The target is a Sigma-70-like protein from Bacillales.

Target sequence: MEMTTTKRQELQRKADVLKQYEVYGYQVAYYLLENEQLAAQAATQALIELLKDEQFFNQPESCQKQRTKQLCMKQSLLAKMSVSASNPSLSRT

Starting minibinder: MSEKTKKLLKKLDKAIEKISKKEGISKEELKNMAIQLYELLMKKFPDDSEENDLKILLEALKSPSTELKKEGFDEYLKKLRKGN

In silico complex, binder last:
Amino acid sequence: MEMTTTKRQELQRKADVLKQYEVYGYQVAYYLLENEQLAAQAATQALIELLKDEQFFNQPESCQKQRTKQLCMKQSLLAKMSVSASNPSLSRT
Amino acid sequence: MSEKTKKLLKKLDKAIEKISKKEGISKEELKNMAIQLYELLMKKFPDDSEENDLKILLEALKSPSTELKKEGFDEYLKKLRKGN
């Protein structure tokens, strides 16, 4: 039970840090994707990836902001690729 | 343009070819997507280095697809707090 409580506290600390970048990450993804749903998905994936990156939480805020931008760019490209693979023609609808 | 940037562009082109074969997406469509994102980055977000942006694009092309859809970050955190 102590391990679970300590892990919960650490998760909350990391989540609080990541919430500082949530709006910024969405703005990066939206400028790249011009689609609200895809941008929200890409930004969410970037934050999930950052949650798993222990080094991120030891970096200063300027580095954290830069890393958030980089992962949102990565996830935005992956989102574009995933849509193209699933729907060969986006103009069909 | 630096020699390191030219090397990264060559690596990016090779990665695009591999993904095109694997996923069935045309090479030109993938190139257009990558160029589009690169140009938006150059115009809208201040960057220290072209190398960093190109490295991120290369990493994205090598990464597997994500499975999360409309689930937000808060919803994801709730699932983690409940355990599995």

All structures and outcomes here are computed predictions, not measurements.

Q: Round 1 makes D48E/R81F. Binder D48, in a loop, has no steady contact, while R81, in helix 4, hydrogen-bonds to target Q12. How does predicted affinity change?

A: It rises, and this variant becomes the incumbent. F81 lies against target R8, L11 and Q12, with a backbone hydrogen bond to R8. Binder E48 finds no steady partner, so the ring's packing is the likelier cause, though neither mutation is tested alone.

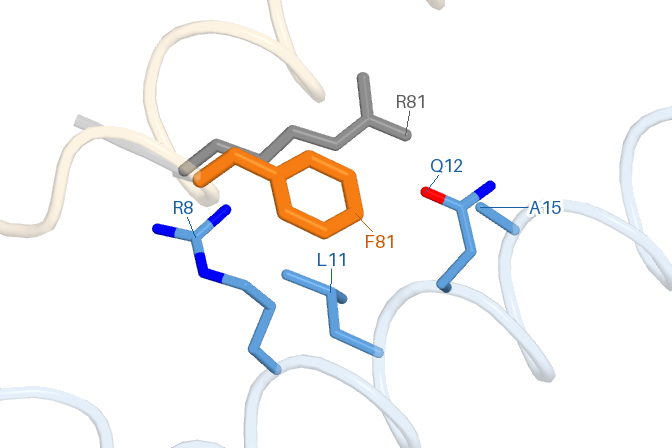
R81F beside target R8, L11 and Q12, with the old side chain gray, the new one orange and target residues blue. Dashes in these pictures mark polar contacts in a single prediction; the discussion ignores those that don't recur across predictions.

Q: Round 2 makes F73V in helix 4, where the phenylalanine contacts target L18, K19, L47 and I48. Is the variant or the incumbent predicted to bind more tightly?

A: The incumbent, by far. The variant cannot be placed reliably on the target. Valine is probably too short to fill this largely hydrophobic patch.

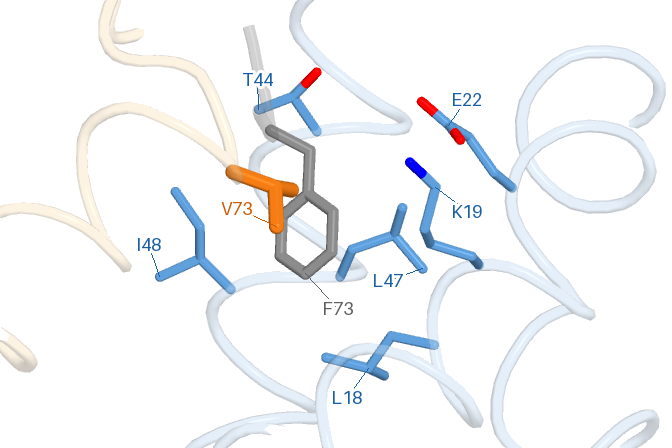
F73V with target L18, K19, L47 and I48.

Q: Round 3 makes L61F in helix 3, where the leucine touches target L77 and M81. Is the effect on predicted affinity positive, negative or null?

A: Positive, so L61F is carried forward. F61 keeps both partners, and binder L40 gains a backbone hydrogen bond to target Y31. The broader ring may cover the two nonpolar side chains more fully.

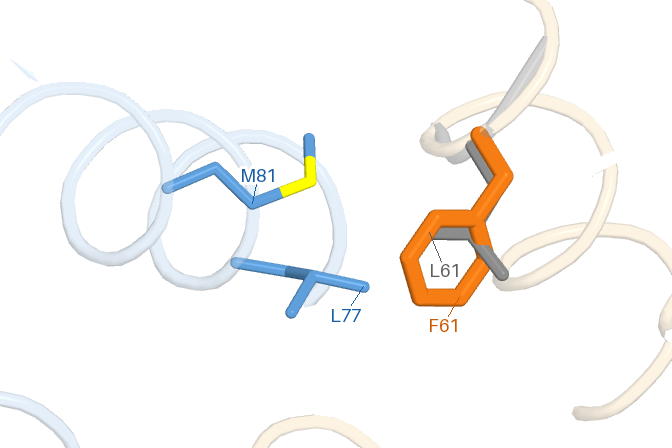
L61F with target L77 and M81.

Q: Round 4 makes L30F in helix 2, replacing a leucine that rests on target M81. Describe the change in predicted affinity.

A: It falls. F30 reaches target L77 as well as M81, but binder I25 and E29 lose target S84, and the hydrogen bond from binder L40 disappears. The extra bulk may displace neighbouring contacts.

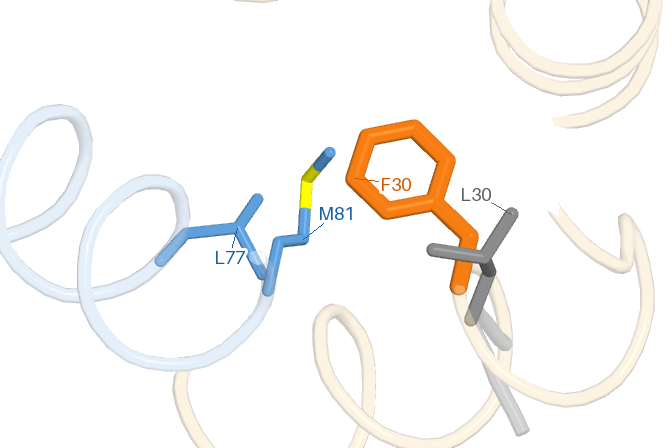
L30F with target L77 and M81.

Q: Round 5 makes D74P in helix 4. The aspartate forms a salt bridge with target K19 and sits near the like-charged target E22. Which version is expected to bind more tightly?

A: The incumbent, by a wide margin. P74 only grazes target I48 and L51, and binder F73 loses target L18. Proline cannot donate a backbone hydrogen bond and plausibly distorts the helix.

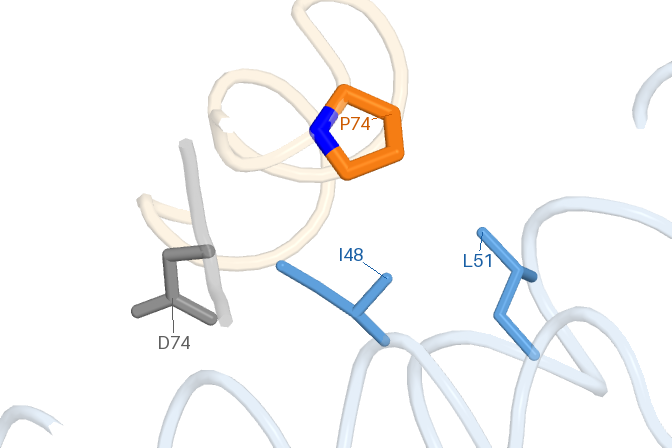
D74P with target I48 and L51, the old binder overlaid on the new pose.

Q: Round 6 makes S49K/F73W/N84I. In the binder's loops, S49 brushes target Q66 and N84 has no steady partner, while F73 sits on target L18, K19, L47 and I48. Is the predicted effect positive, negative or null?

A: Negative. The binder shifts, and W73 meets target L51 instead. Binder K49 has no steady contact, and I84 skims target Q12. Tryptophan may be too large for the original site, though the other mutations could contribute.

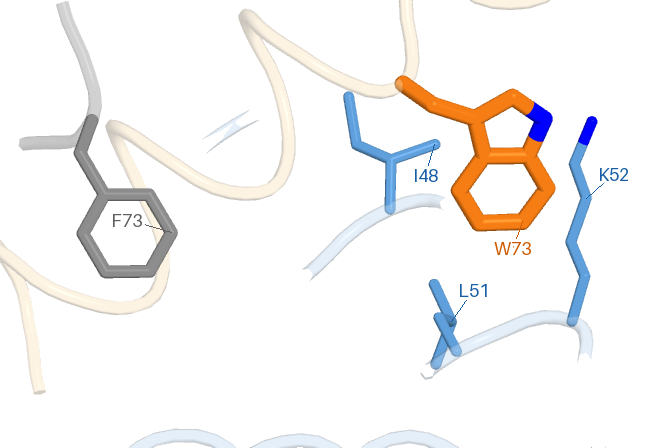
F73W with target I48, L51 and K52, the old binder overlaid on the new pose.

Q: Round 7 makes L40V/A60M. Binder L40, in helix 2, touches target Y31 and makes a backbone hydrogen bond to it. Binder A60, in helix 3, nestles against target K74, L77 and L78. What happens to predicted affinity?

A: It drops. V40 contacts target Y31, L32 and M73 without the hydrogen bond, and M60 lies on target Q70, M73 and K74, away from the leucines. Methionine may not fit where alanine does, but either mutation could be responsible.

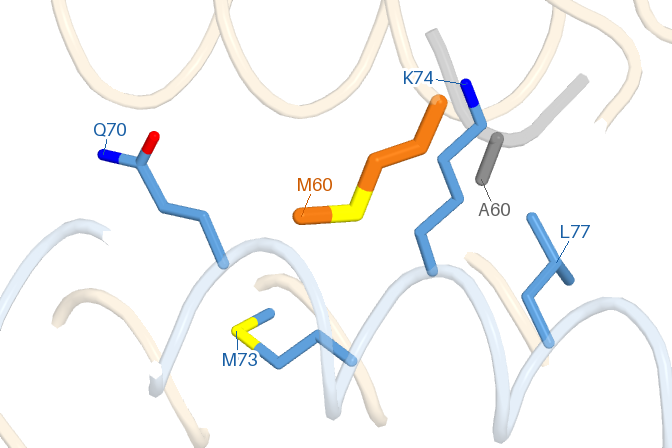
A60M with target Q70, M73, K74 and L77, the old binder overlaid on the new pose.

Q: Round 8 makes L41F/F81Y. Binder L41, in helix 2, contacts target L32, K69 and M73, and F81 covers target R8, L11 and Q12. Which design is modelled as the tighter binder?

A: The incumbent. F41 trades target K69 for L77, while Y81 gains a hydrogen bond to target Q12 and loses the backbone one to R8. Binder I25, E29 and L30 also lose contacts, suggesting that one or both larger residues disturb the fit.

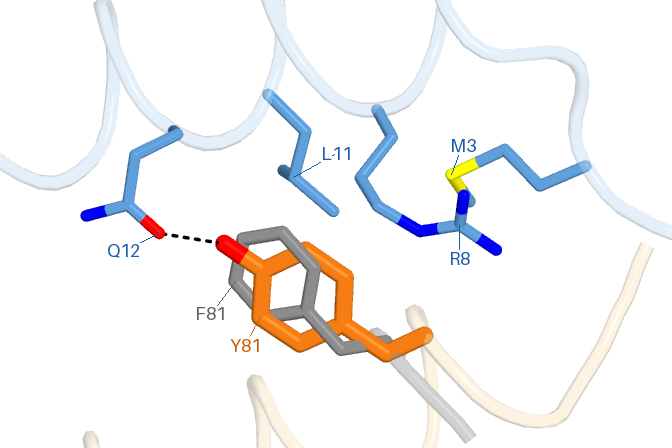
F81Y with target R8, L11 and Q12.

Q: Round 9 makes I19K in helix 1, where the isoleucine only just reaches target M81. Is the effect on computed affinity positive, negative or null?

A: Positive, and I19K joins the incumbent. Binder K19 now rests against target M81, although A60 loses target L78. Lysine's long carbon chain may supply packing while its charged tip stays in water.

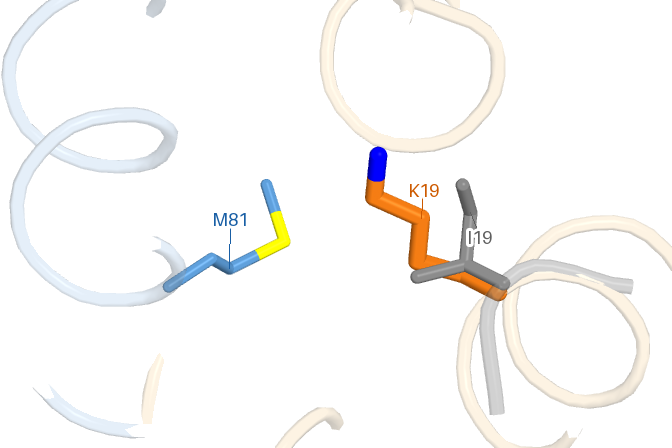
I19K with target M81.

Q: Round 10 makes K44S/E67H/L77F. Binder K44, in helix 2, lies on target Y31, loop residue E67 has no steady contact, and binder L77, in helix 4, touches target A15. How does predicted affinity respond?

A: It falls sharply. S44 only grazes target Y31 and L32, H67 stays free, and F77 spreads over target L11, Q12 and A15. Serine's short reach or the ring's bulk could be the cause, but the round cannot separate them.

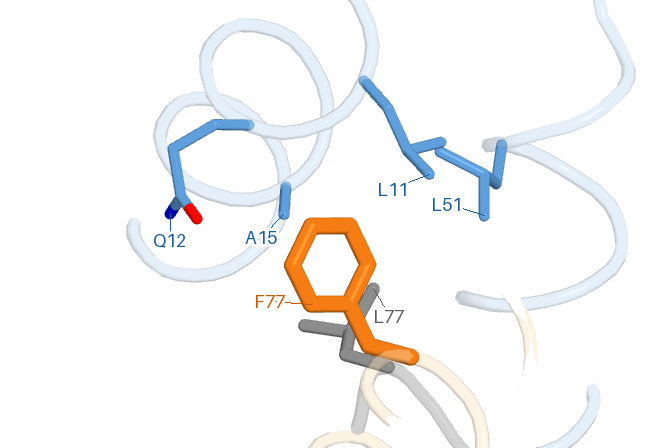
Binder L77F with target L11, Q12 and A15.

Q: Round 11 makes L68I in a loop, where the leucine contacts target L38, Q41 and S82. Which version is predicted to hold the target more tightly?

A: Neither; they look equivalent, so the incumbent stays. I68 retains just a faint contact with target Q41, suggesting that the leucine's packing adds little.

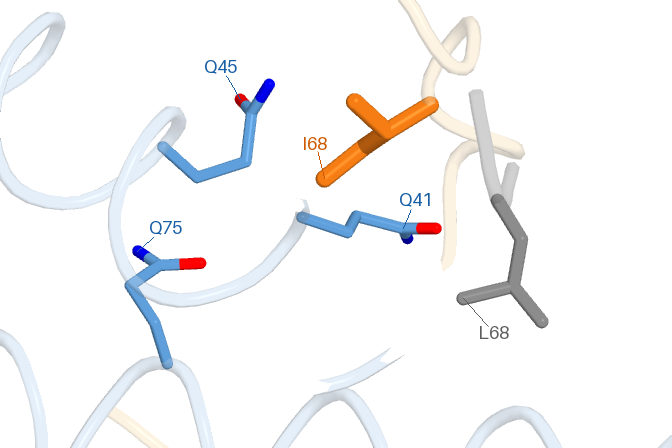
L68I with target Q41, Q45 and Q75, the old binder overlaid on the new pose.

Q: Round 12 makes L41N, replacing the leucine against target L32, K69 and M73. Is the predicted effect positive, negative or null?

A: Essentially null, and the mutation is not kept. N41 still contacts target K69 and M73, adding a hydrogen bond to the lysine. Binder E48 gains target Q66, while D47 loses its salt bridge to target K69. Gains and losses may cancel.

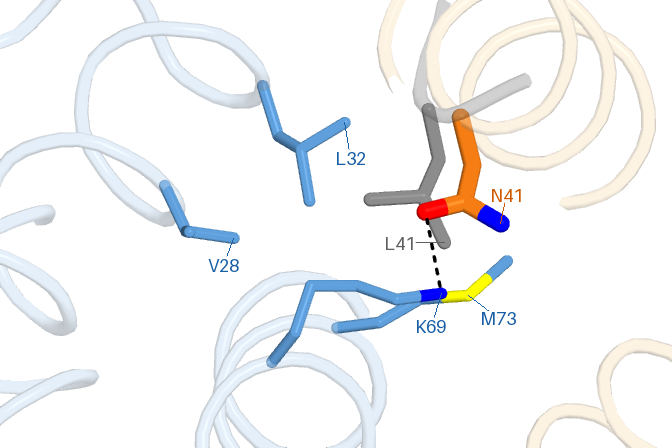
L41N with target L32, K69 and M73.

Q: Round 13 makes A60Q, at an alanine that now touches only target L77. Describe the change in predicted affinity.

A: It falls steeply. Q60 contacts target K74 and L77, but binder L37 and L41 lose target S76 and L32, respectively. As with methionine, a longer side chain here may prevent close seating.

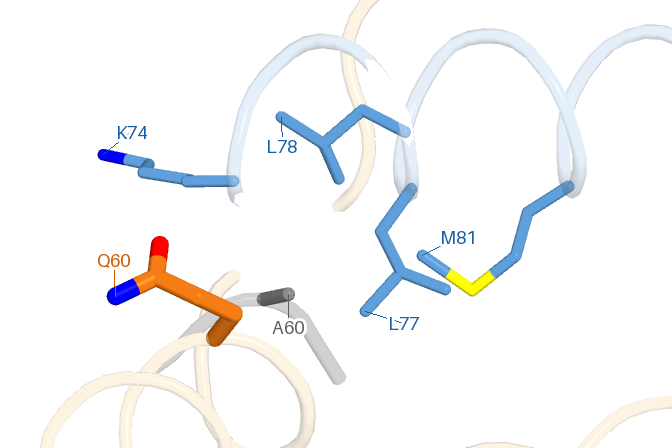
A60Q with target K74, L77 and L78.

Q: Round 14 makes E23Y/I25Y. Binder E23, in helix 1, brushes target A85, and loop residue I25 lies on target M81, S84 and A85. Which design has the higher predicted affinity?

A: They come out about level, and the incumbent remains. Y23 has no steady contact. Y25 keeps target M81 and A85 and hydrogen-bonds to the methionine's backbone, perhaps offsetting the packing it gives up.

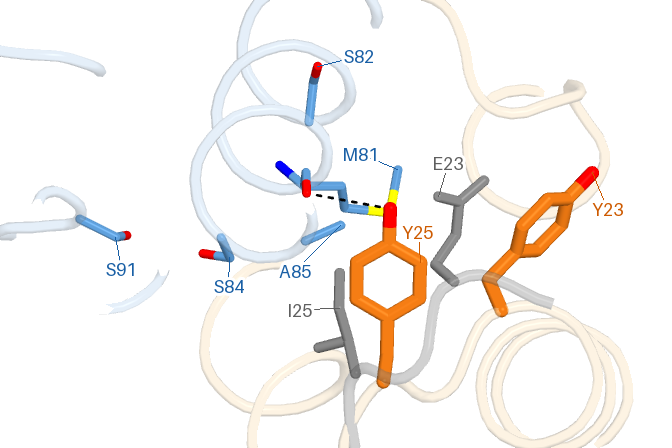
E23Y/I25Y with target M81, S84 and A85.

Q: Round 15 makes I56N/S63V/L68M. Binder I56, in helix 3, contacts target Q70, M73 and K74. Loop residues S63 and L68 meet target L78 and target L38, Q41 and S82, respectively. Is the predicted effect positive, negative or null?

A: Strongly negative. N56 only skims its surroundings, V63 keeps target L78, and M68 keeps only target Q41. Since lost packing at binder position 68 is tolerated in round 11, the polar N56 is the leading suspect, though it is not isolated.

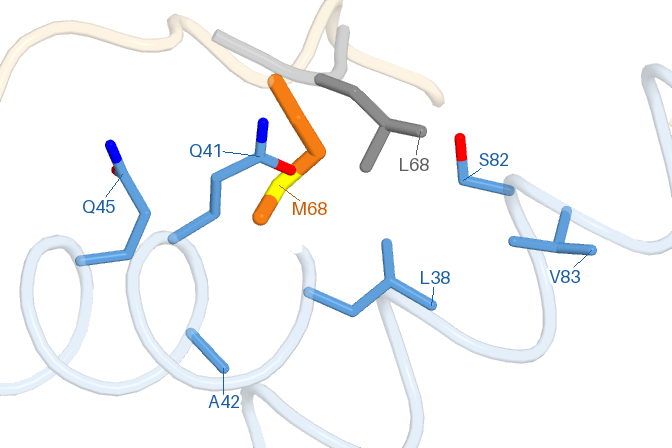
L68M with target L38, Q41 and S82.

Q: Round 16 makes L57M in helix 3, where the leucine touches target M73. What does predicted affinity do?

A: It holds steady, leaving the incumbent in place. M57 lightly touches target M73 and L77. Binder L37 picks up target M73 as binder I56 loses it, so the packing seems merely redistributed.

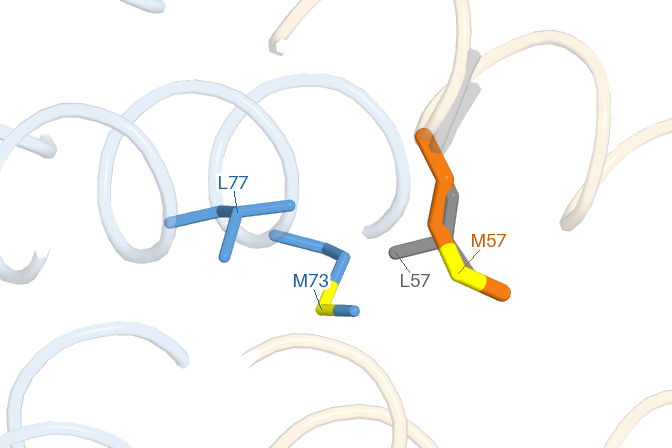
L57M with target M73 and L77.

Q: Round 17 makes D53I/I56V/D74G. In helix 3, binder D53 grazes target Q70 and M73, and I56 contacts both plus target K74. Binder D74 pairs with target K19, near target E22. Is the variant or the incumbent predicted to bind more tightly?

A: The variant, which becomes the incumbent. I53 brushes target M73, V56 keeps all three partners, and G74 has no steady contact. Binder L37, L40 and L41 gain target M81, K80 and L77, respectively, while binder I25 loses its contacts. Helix 2 may settle more favorably, but no single mutation can take the credit. The salt bridge appears dispensable here, consistent with proline's harm arising from its backbone.

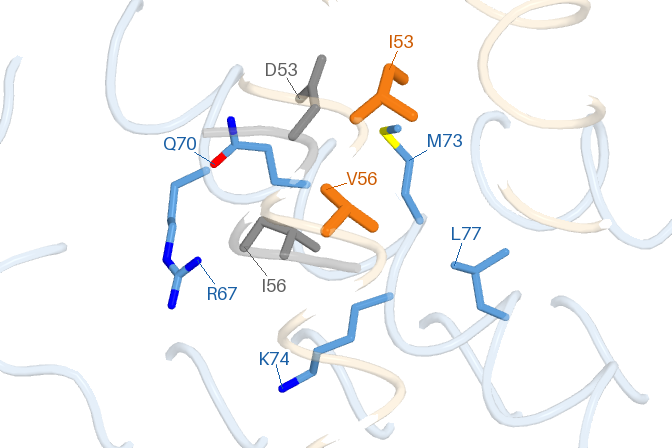
D53I/I56V with target Q70, M73 and K74.

The best design carries I19K/D48E/D53I/I56V/L61F/D74G/R81F. It is predicted to bind far better than the start, with a confidently modelled interface.

Final sequence: MSEKTKKLLKKLDKAIEKKSKKEGISKEELKNMAIQLYELLMKKFPDESEENILKVLLEAFKSPSTELKKEGFGEYLKKLFKGN

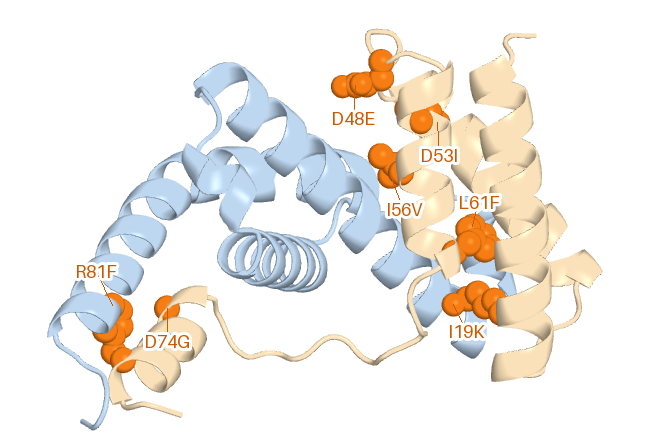
The final complex, with the target pale blue, the binder pale orange and side chains that differ from the start as orange spheres.

The predictions favor mostly hydrophobic packing on two target surfaces. On one, binder helix 4 places F73 against target L18, L47 and I48, and F81 against target R8, L11 and Q12. Phenylalanine is preferred to valine at binder position 73, and variants containing W73 or Y81 also lose ground.

On the other, binder L37, L40, L41, K44 and F45 cover target Y31, L32 and the helix face from K69 to M81, with asparagine tolerated at binder position 41. Here the binder does best with a branched nonpolar residue at 56, a small alanine at 60, and phenylalanine at 61 and lysine at 19 against target M81. The predictions argue against long side chains at binder position 60, a phenyl ring at 30 and proline at 74.